Reshaping a minibinder against a DUF5615 domain-containing protein

The target is a bacterial DUF5615 domain-containing protein: MSKRIRYHLDEHIKSVIARELRHRGIDVTTTVEVQLRTKSDESQLAFASREGRVLVTHDDDFLKLAVINPNHSGIAYCHQTKRSLGQIIETLVLMYEVYTPEDMIDRVEFL

The starting binder is: MSAKEKYEKLKRLAKISGFSDEELERIYGEGEDDEELIKNLKAAIKKHNKNQEWYEDELRRLQ

Here is the predicted structure of the unmutated complex.
């Protein structure tokens, strides 16, 4: 059984993205739902990595953490103003369809 | 999903990452079967300079 990408969305990713991904059958957690909003970026990245989830974020502090902390399970980064919500959803679905979790280890995908 | 369909979706992902049509045509020409084409394109996207340049700049800033 091949593994599929699972996502963790930080608190700045709009909840409609989580709902649409889940509607398409993609396994998603959010920082709000797991009550990590008050935790450091390091703790949030660590949570995603323990779960084997690709972290979705607008916050470039996670990119800085990725530079100095190897062995994360992947980051999908989108600058706040670069893409519409629909474009973000489409790209995350596309990644889900063509990548495995192994493809994302220690990787940043710029949306 | 067929290998052809997967390759077309990977091409779309590569364009999102900033690949030109010329780069994608070159990568396509280097593969001999569908599996090799998929592997080559995944590797190319992973190495794409947009992600690396940002990381390299950030690393220089942090020293």
């Amino acid at each position: 059984m091949s593994k599929r990408i699972r996502y963790h969305l930080d608190e700045h990713i709009k909840s409609v993205i989580a709902r649409e991904l889940r509607h398409r059958g993609i396994d998603v957690t959010t920082t709000v739902e797991v009550q990590l909003r008050t935790k450091s970026d390091e703790s949030q990245l660590a949570f995603a990595s323990r779960e084997g989830r690709v972290l979705v974020t607008h916050d470039d502090d996670f990119l800085k953490l990725a530079v100095i902390n190897p062995n994360h399970s992947g980051i999908a980064y989108c600058h706040q103003t670069k893409r519409s919500l629909g474009q973000i959803i489409e790209t995350l679905v596309l990644m889900y369809e063509v990548y495995t979790p192994e493809d994302m280890i220690d990787r940043v995908e710029f949306l | 999903m067929s290998a052809k369909e997967k390759y077309e979706k990977l091409k779309r992902l590569a364009k999102i990452s900033g690949f030109s049509d010329e780069e994608l045509e070159r990568i396509y020409g280097e593969g001999e079967d569908d599996e090799e084409l998929i592997k080559n394109l995944k590797a190319a996207i992973k190495k794409h300079n947009k992600n690396q340049e940002w990381y390299e700049d950030e690393l220089r800033r942090l020293q």

All structures and effects described here come from computation, and none was measured in an experiment.

What does D57F+L62N do to the starting binder? Both positions lie in its third helix, where Asp57 has no lasting contact and Leu62 only grazes the target's Val67 and Ile68. The design is predicted to bind more tightly and becomes the working design. Phe57 rests on Val67, Asn62 stays clear, and the binder's Lys50 and Glu53 gain hydrogen bonds to the target backbone. Covering a nonpolar valine may help, though the two swaps cannot be separated.

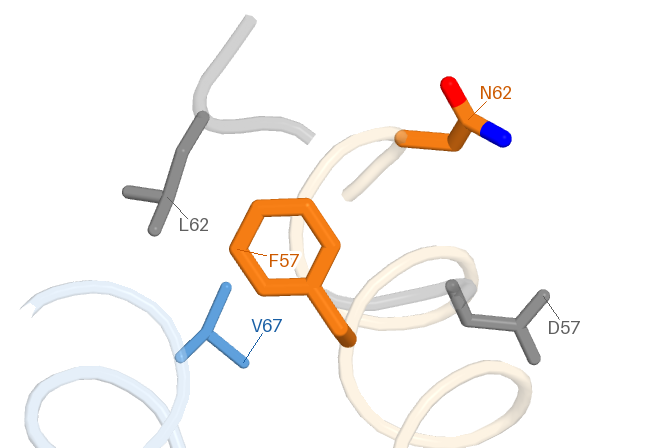
D57F+L62N near target Val67, with the old binder laid onto the new pose, old side chains in gray, new ones in orange and target residues in blue. Here and below, any dashes link polar atoms that lie close in one sampled model; a bond that most other predictions lack is treated as absent in the text.

What about adding R12I+Q52R? Arg12, in the binder's first helix, forms a salt bridge with target Glu90 and touches Leu94, while Gln52, in the third, lies against target Phe110. Predicted binding is tighter, so both swaps join the working design. Ile12 keeps Leu94, and Arg52 keeps Phe110 despite the positive charge of target Lys82 nearby. The gain may be indirect: the binder's Lys42 and Lys46 pick up hydrogen bonds, although its Asn49 and Glu53 give others up.

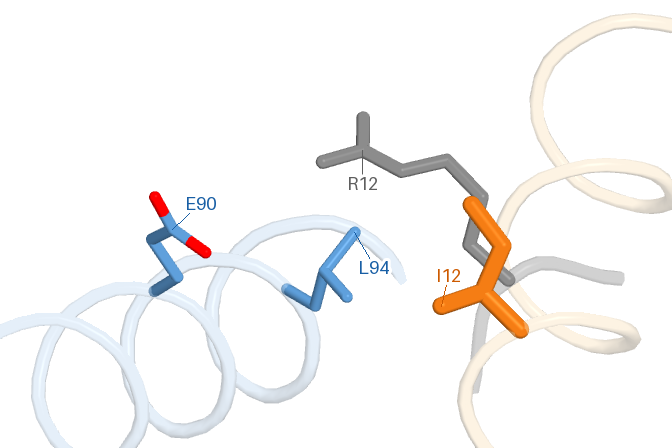
R12I beside target Glu90 and Leu94.

How does L10M+K42I fare? The binder's Leu10, in the first helix, sits on target Val98 and Tyr99. Its Lys42, in the third, touches Tyr99, pairs with target Asp103 and has backbone hydrogen bonds with Val98 and Arg107. This design is predicted to bind much more weakly. The binder shifts, and although Met10 keeps the same neighbors and Ile42 still touches Tyr99 and Asp103, the lysine's polar bonds are gone. Their loss is a plausible cause.

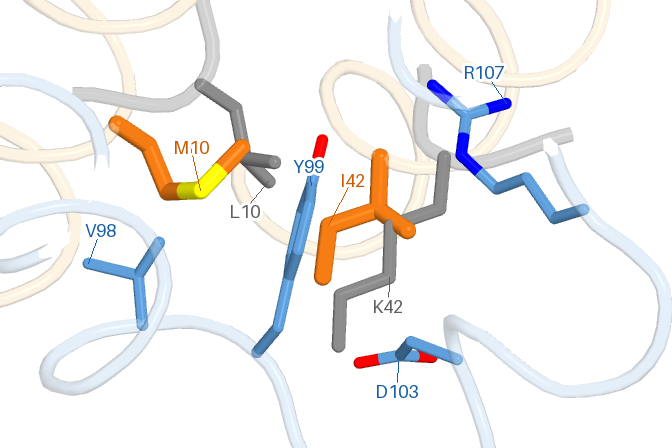
L10M+K42I among target Val98, Tyr99, Asp103 and Arg107.

What happens with E53Q+F57E? In the working design's third helix, Glu53 touches target Val108, and Phe57 now spans target Lys64, Val67 and Ile68. Predicted binding is essentially unchanged, and the swaps are not kept. Gln53 adds Val67, while Glu57 retains only Lys64. Either the ring at 57 is dispensable or one swap offsets the other.

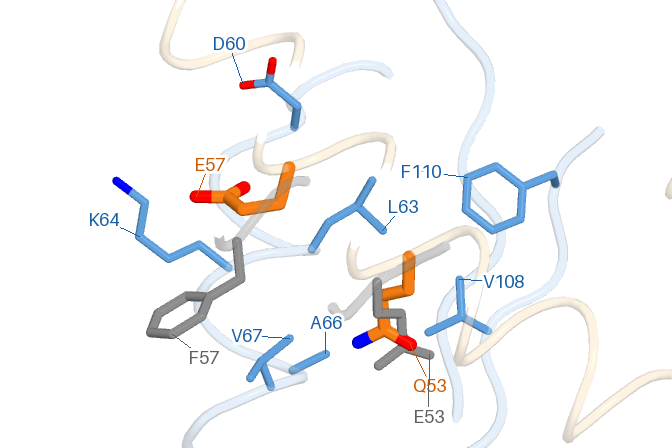
E53Q+F57E with target residues including Lys64, Val67 and Val108.

And if two third-helix aromatics become isoleucine, in W54I+F57I? The binder's Trp54 just brushes target Val67, part of the patch that Phe57 covers. The design is predicted to bind about as tightly, leaving the working design as it is. Ile54 makes no regular contact, and Ile57 meets target Leu63 and Lys64. Neither large ring appears essential.

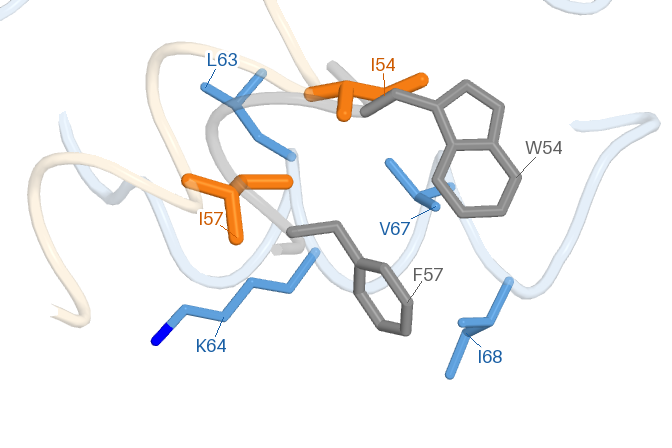
W54I+F57I near target Leu63, Lys64, Val67 and Ile68.

What do two acidic residues do in K42E+F57D? They replace the binder's Lys42, the partner of target Asp103, and its Phe57, over target Val67. Binding is predicted to be far weaker. Asp57 still touches Val67, but Glu42 loses its hold on the target. Since an acid at 57 is tolerated in E53Q+F57E, the likelier cause is the charge reversal at 42, which would repel Asp103.

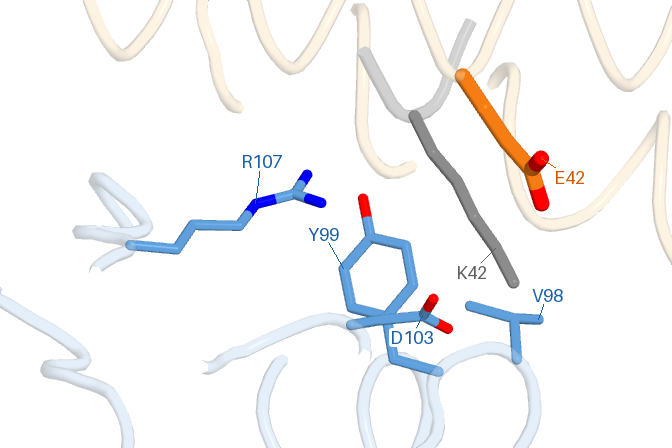
K42E with target Val98, Tyr99, Asp103 and Arg107.

How does K46Q+E53W compare? Lys46, in the binder's third helix, hydrogen bonds to the backbone of target Ile105 and lies along Asp106 and Arg107, while the binder's Glu53 touches target Val108. The pair is predicted to bind more weakly. Trp53 spreads over the target's Leu63, Ala66, Val67, Val108 and Phe110, but Gln46 keeps only Arg107, and the binder's Lys50 loses its salt bridge to Asp106. The extra nonpolar contact apparently fails to repay these polar losses.

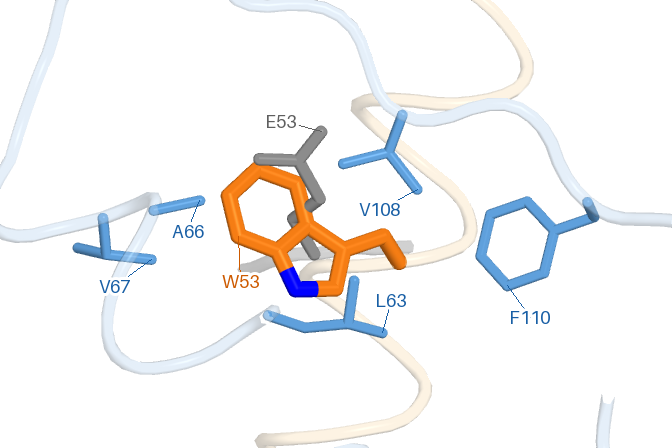
E53W against target Leu63, Ala66, Val67, Val108 and Phe110.

What follows from N49E+F57H? The binder's Asn49, also in the third helix, hydrogen bonds to the backbone of target Val108 and touches Phe110, and its Phe57 covers the Val67 patch. The prediction is much weaker binding. His57 hardly reaches Val67. Glu49 forms a salt bridge with target Arg107 but sits close to the negative Glu109, and the binder's Lys42 and Lys46 both lose hydrogen bonds. Unlike asparagine, a charged glutamate side chain cannot donate a hydrogen bond, so it may suit this target strand poorly.

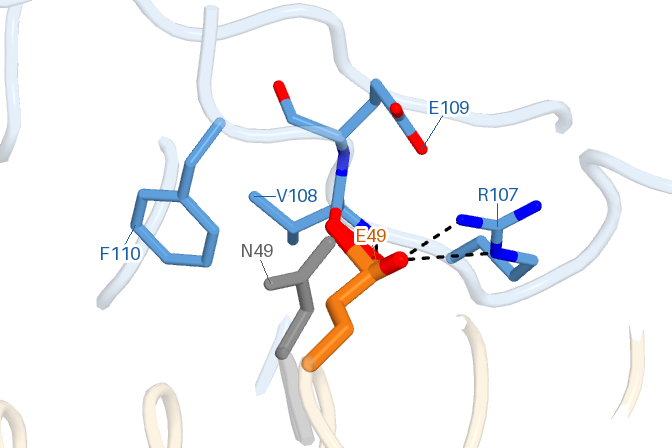
N49E beside target Arg107, Val108, Glu109 and Phe110.

What is the effect of L10W+N49F? The binder's Leu10 rests on target Val98 and Tyr99, and its Asn49 bonds to the backbone of target Val108. The design is predicted to bind far more weakly. It has no reliable placement on the target, so new contacts cannot be read. Crowding at 10 and the missing amide at 49 are both possible reasons.

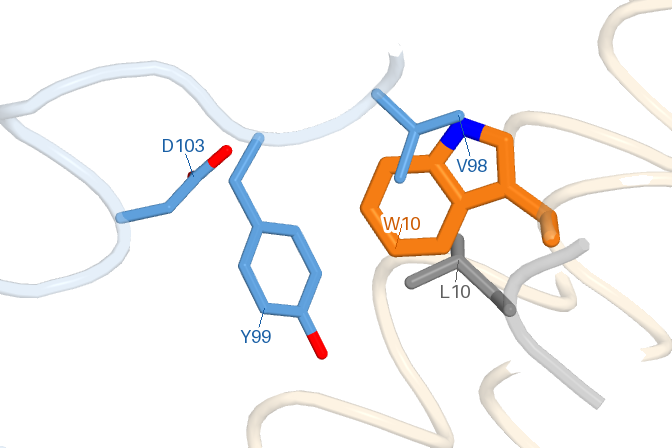
L10W with target Val98, Tyr99 and Asp103.

What about M1H+K6W, near the start of the binder? Met1, in the opening loop, touches target Glu97, and Lys6, in the first helix, touches target Val98. Here the binder is predicted to bind much more weakly. Trp6 still meets Val98, His1 makes no lasting contact, and the binder's Lys42 and Lys46 lose hydrogen bonds to target Arg107 and Ile105. The local contacts do not explain so large a drop, though the tryptophan may disturb how the binder sits.

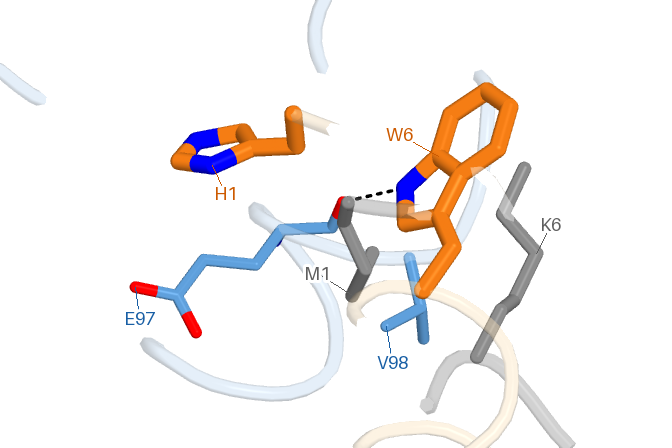
M1H+K6W near target Glu97 and Val98.

How does the binder respond to L10R+K46N? Its Leu10 covers target Val98 and Tyr99, and its Lys46 reaches the backbone of target Ile105. Predicted binding is far weaker, with no dependable model of the complex. Arginine would put a charge in a nonpolar spot, and asparagine may be too short to stand in for lysine.

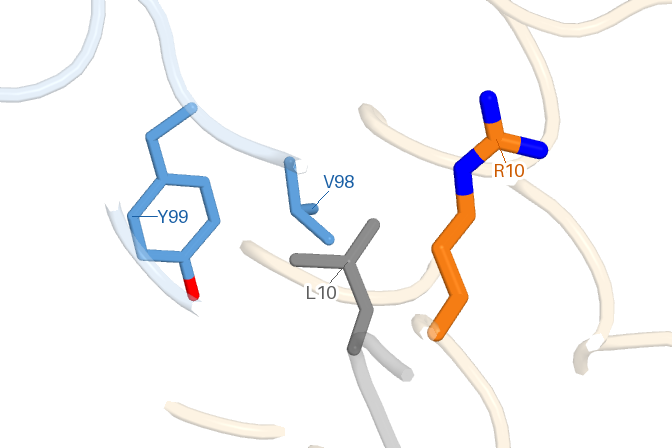
L10R with target Val98 and Tyr99.

Where does L10W+E53M lead? It changes the binder's Leu10, on target Val98 and Tyr99, and its Glu53, on target Val108. This design is also predicted to bind much more weakly, and its position on the target is uncertain. Both designs with Trp10 behave this way, which casts suspicion on that swap without clearing Met53.

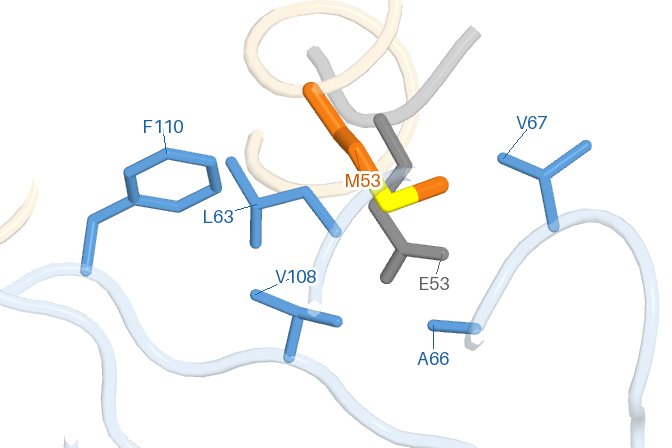
E53M with target Leu63, Ala66, Val67, Val108 and Phe110.

What do the aromatic swaps I12W+R52F bring? The binder's Ile12 touches target Leu94, and its Arg52 lies on target Phe110 near Lys82. Much weaker binding is predicted. No trustworthy arrangement emerges, so contacts cannot say why, but removing the charge near Lys82 is evidently not enough to make this pair work.

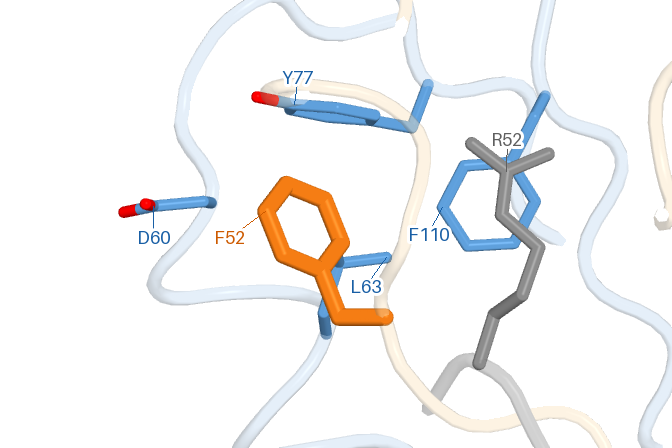
R52F, laid onto the earlier design's pose, with target Asp60, Leu63, Tyr77 and Phe110.

What comes of E53I+R60Y? The binder's Glu53 touches target Val108, and its Arg60, late in the third helix, forms salt bridges with target Asp60 and Asp61. The design is predicted to bind more tightly and becomes the working design. Ile53 contacts the target's Leu63, Val108 and Phe110, while Tyr60 gives up the salt bridges and leans on target Lys64. Isoleucine plausibly matches that nonpolar cluster better than glutamate does, although neither swap is tested alone.

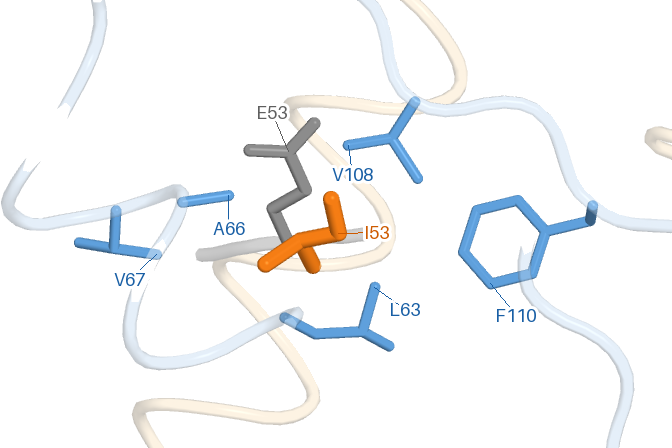
E53I against target Leu63, Ala66, Val67, Val108 and Phe110.

Does K50I+Y60P change anything? In the binder's third helix, Lys50 pairs with target Asp106 and Tyr60 touches target Lys64. Predicted binding stays about level, and neither swap is kept. Ile50 only skims target Asp106 and Val108, and Pro60 has no regular partner, but the binder's Asn49, Ile53 and Leu59 gain contacts. Unless those gains mask a loss, Lys50 and Tyr60 seem to contribute little.

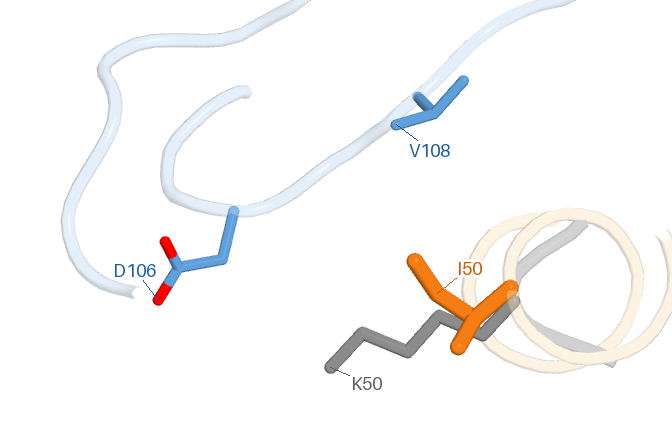
K50I near target Asp106 and Val108.

How about K9N+I16E in the first helix? The binder's Lys9 lies across target Leu94 and Val98 and pairs with Glu97, while its Ile16 touches target Thr91 and Leu111. The result is predicted to bind more weakly. Asn9 keeps the nonpolar neighbors but not the salt bridge, and Glu16 trades its packing for a hydrogen bond to Thr91. That bond probably does not make up for what is lost.

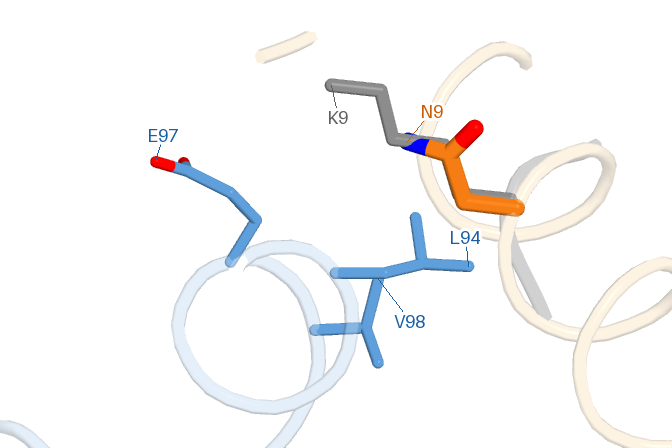
K9N beside target Leu94, Glu97 and Val98.

What happens when both side chains grow in L10Y+Y60W? The binder's Leu10 sits on target Val98 and Tyr99, and its Tyr60 on target Lys64. The design is predicted to bind far more weakly. Trp60 reaches the target's Asp60, Leu63 and Lys64. Tyr10 hydrogen bonds to the backbone of Val98, while the binder's Lys42 loses its own bond there and its contact with Tyr99. The tyrosine may be displacing the lysine.

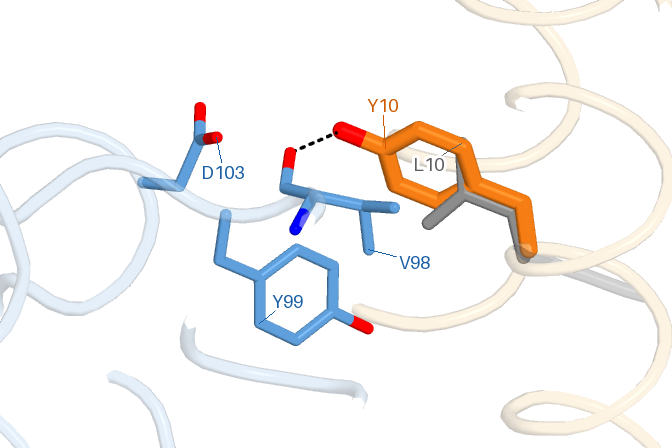
L10Y with target Val98, Tyr99 and Asp103.

What does E25A+L59I do? Neither the binder's Glu25, in the second helix, nor its Leu59, in the third, consistently touches the target in the working design. Predicted binding is much the same, so the swaps are left out. Ala25 remains off the interface, and Ile59 meets target Lys64 and Val67, contacts that appear to add little.

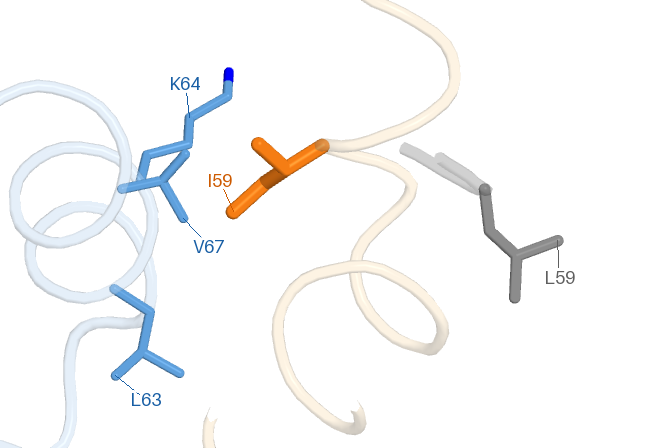
L59I near target Leu63, Lys64 and Val67, with the old binder laid onto the new pose.

The best design overall carries R12I+Q52R+E53I+D57F+R60Y+L62N. Its interface is modelled with confidence, and it is predicted to bind far more tightly than the starting binder.

Its sequence is: MSAKEKYEKLKILAKISGFSDEELERIYGEGEDDEELIKNLKAAIKKHNKNRIWYEFELYRNQ

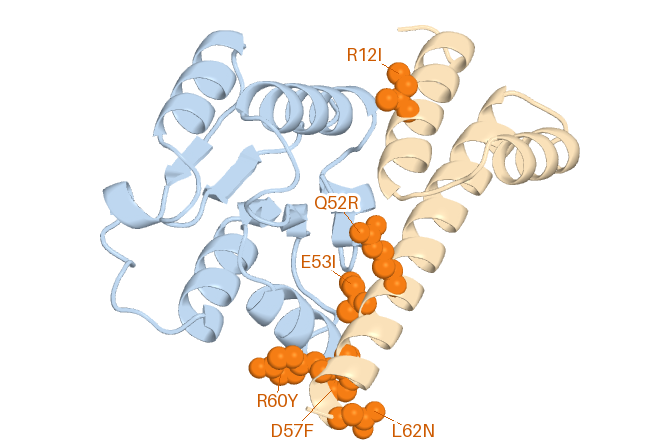
The whole final complex, with the target in pale blue, the binder in pale orange and side chains that differ from the start as orange spheres.

Against this target, the predictions favor a first helix that lays medium-sized nonpolar side chains (Leu10, Ile12, Leu13 and Ile16) on the target's Thr91, Leu94, Met95, Val98 and Tyr99, with the binder's Lys9 pairing with target Glu97. In the third helix they favor Lys42, Lys46 and Asn49, hydrogen bond donors that reach the target backbone, with Lys42 also matching the charge of target Asp103. Isoleucine at binder position 53 appears to suit the target's Leu63, Val108 and Phe110, while binder positions 50, 54, 57, 59 and 60 look more forgiving.

Because the swaps come in pairs, each single preference is an inference. With that caution, the predictions argue against replacing the binder's Leu10, removing or reversing the charges at 42 and 46, placing an acid at 49 beside target Glu109, or putting tryptophan at binder positions 6 or 12. They favor added nonpolar contact where it leaves the hydrogen bonds of Lys42, Lys46 and Asn49 intact.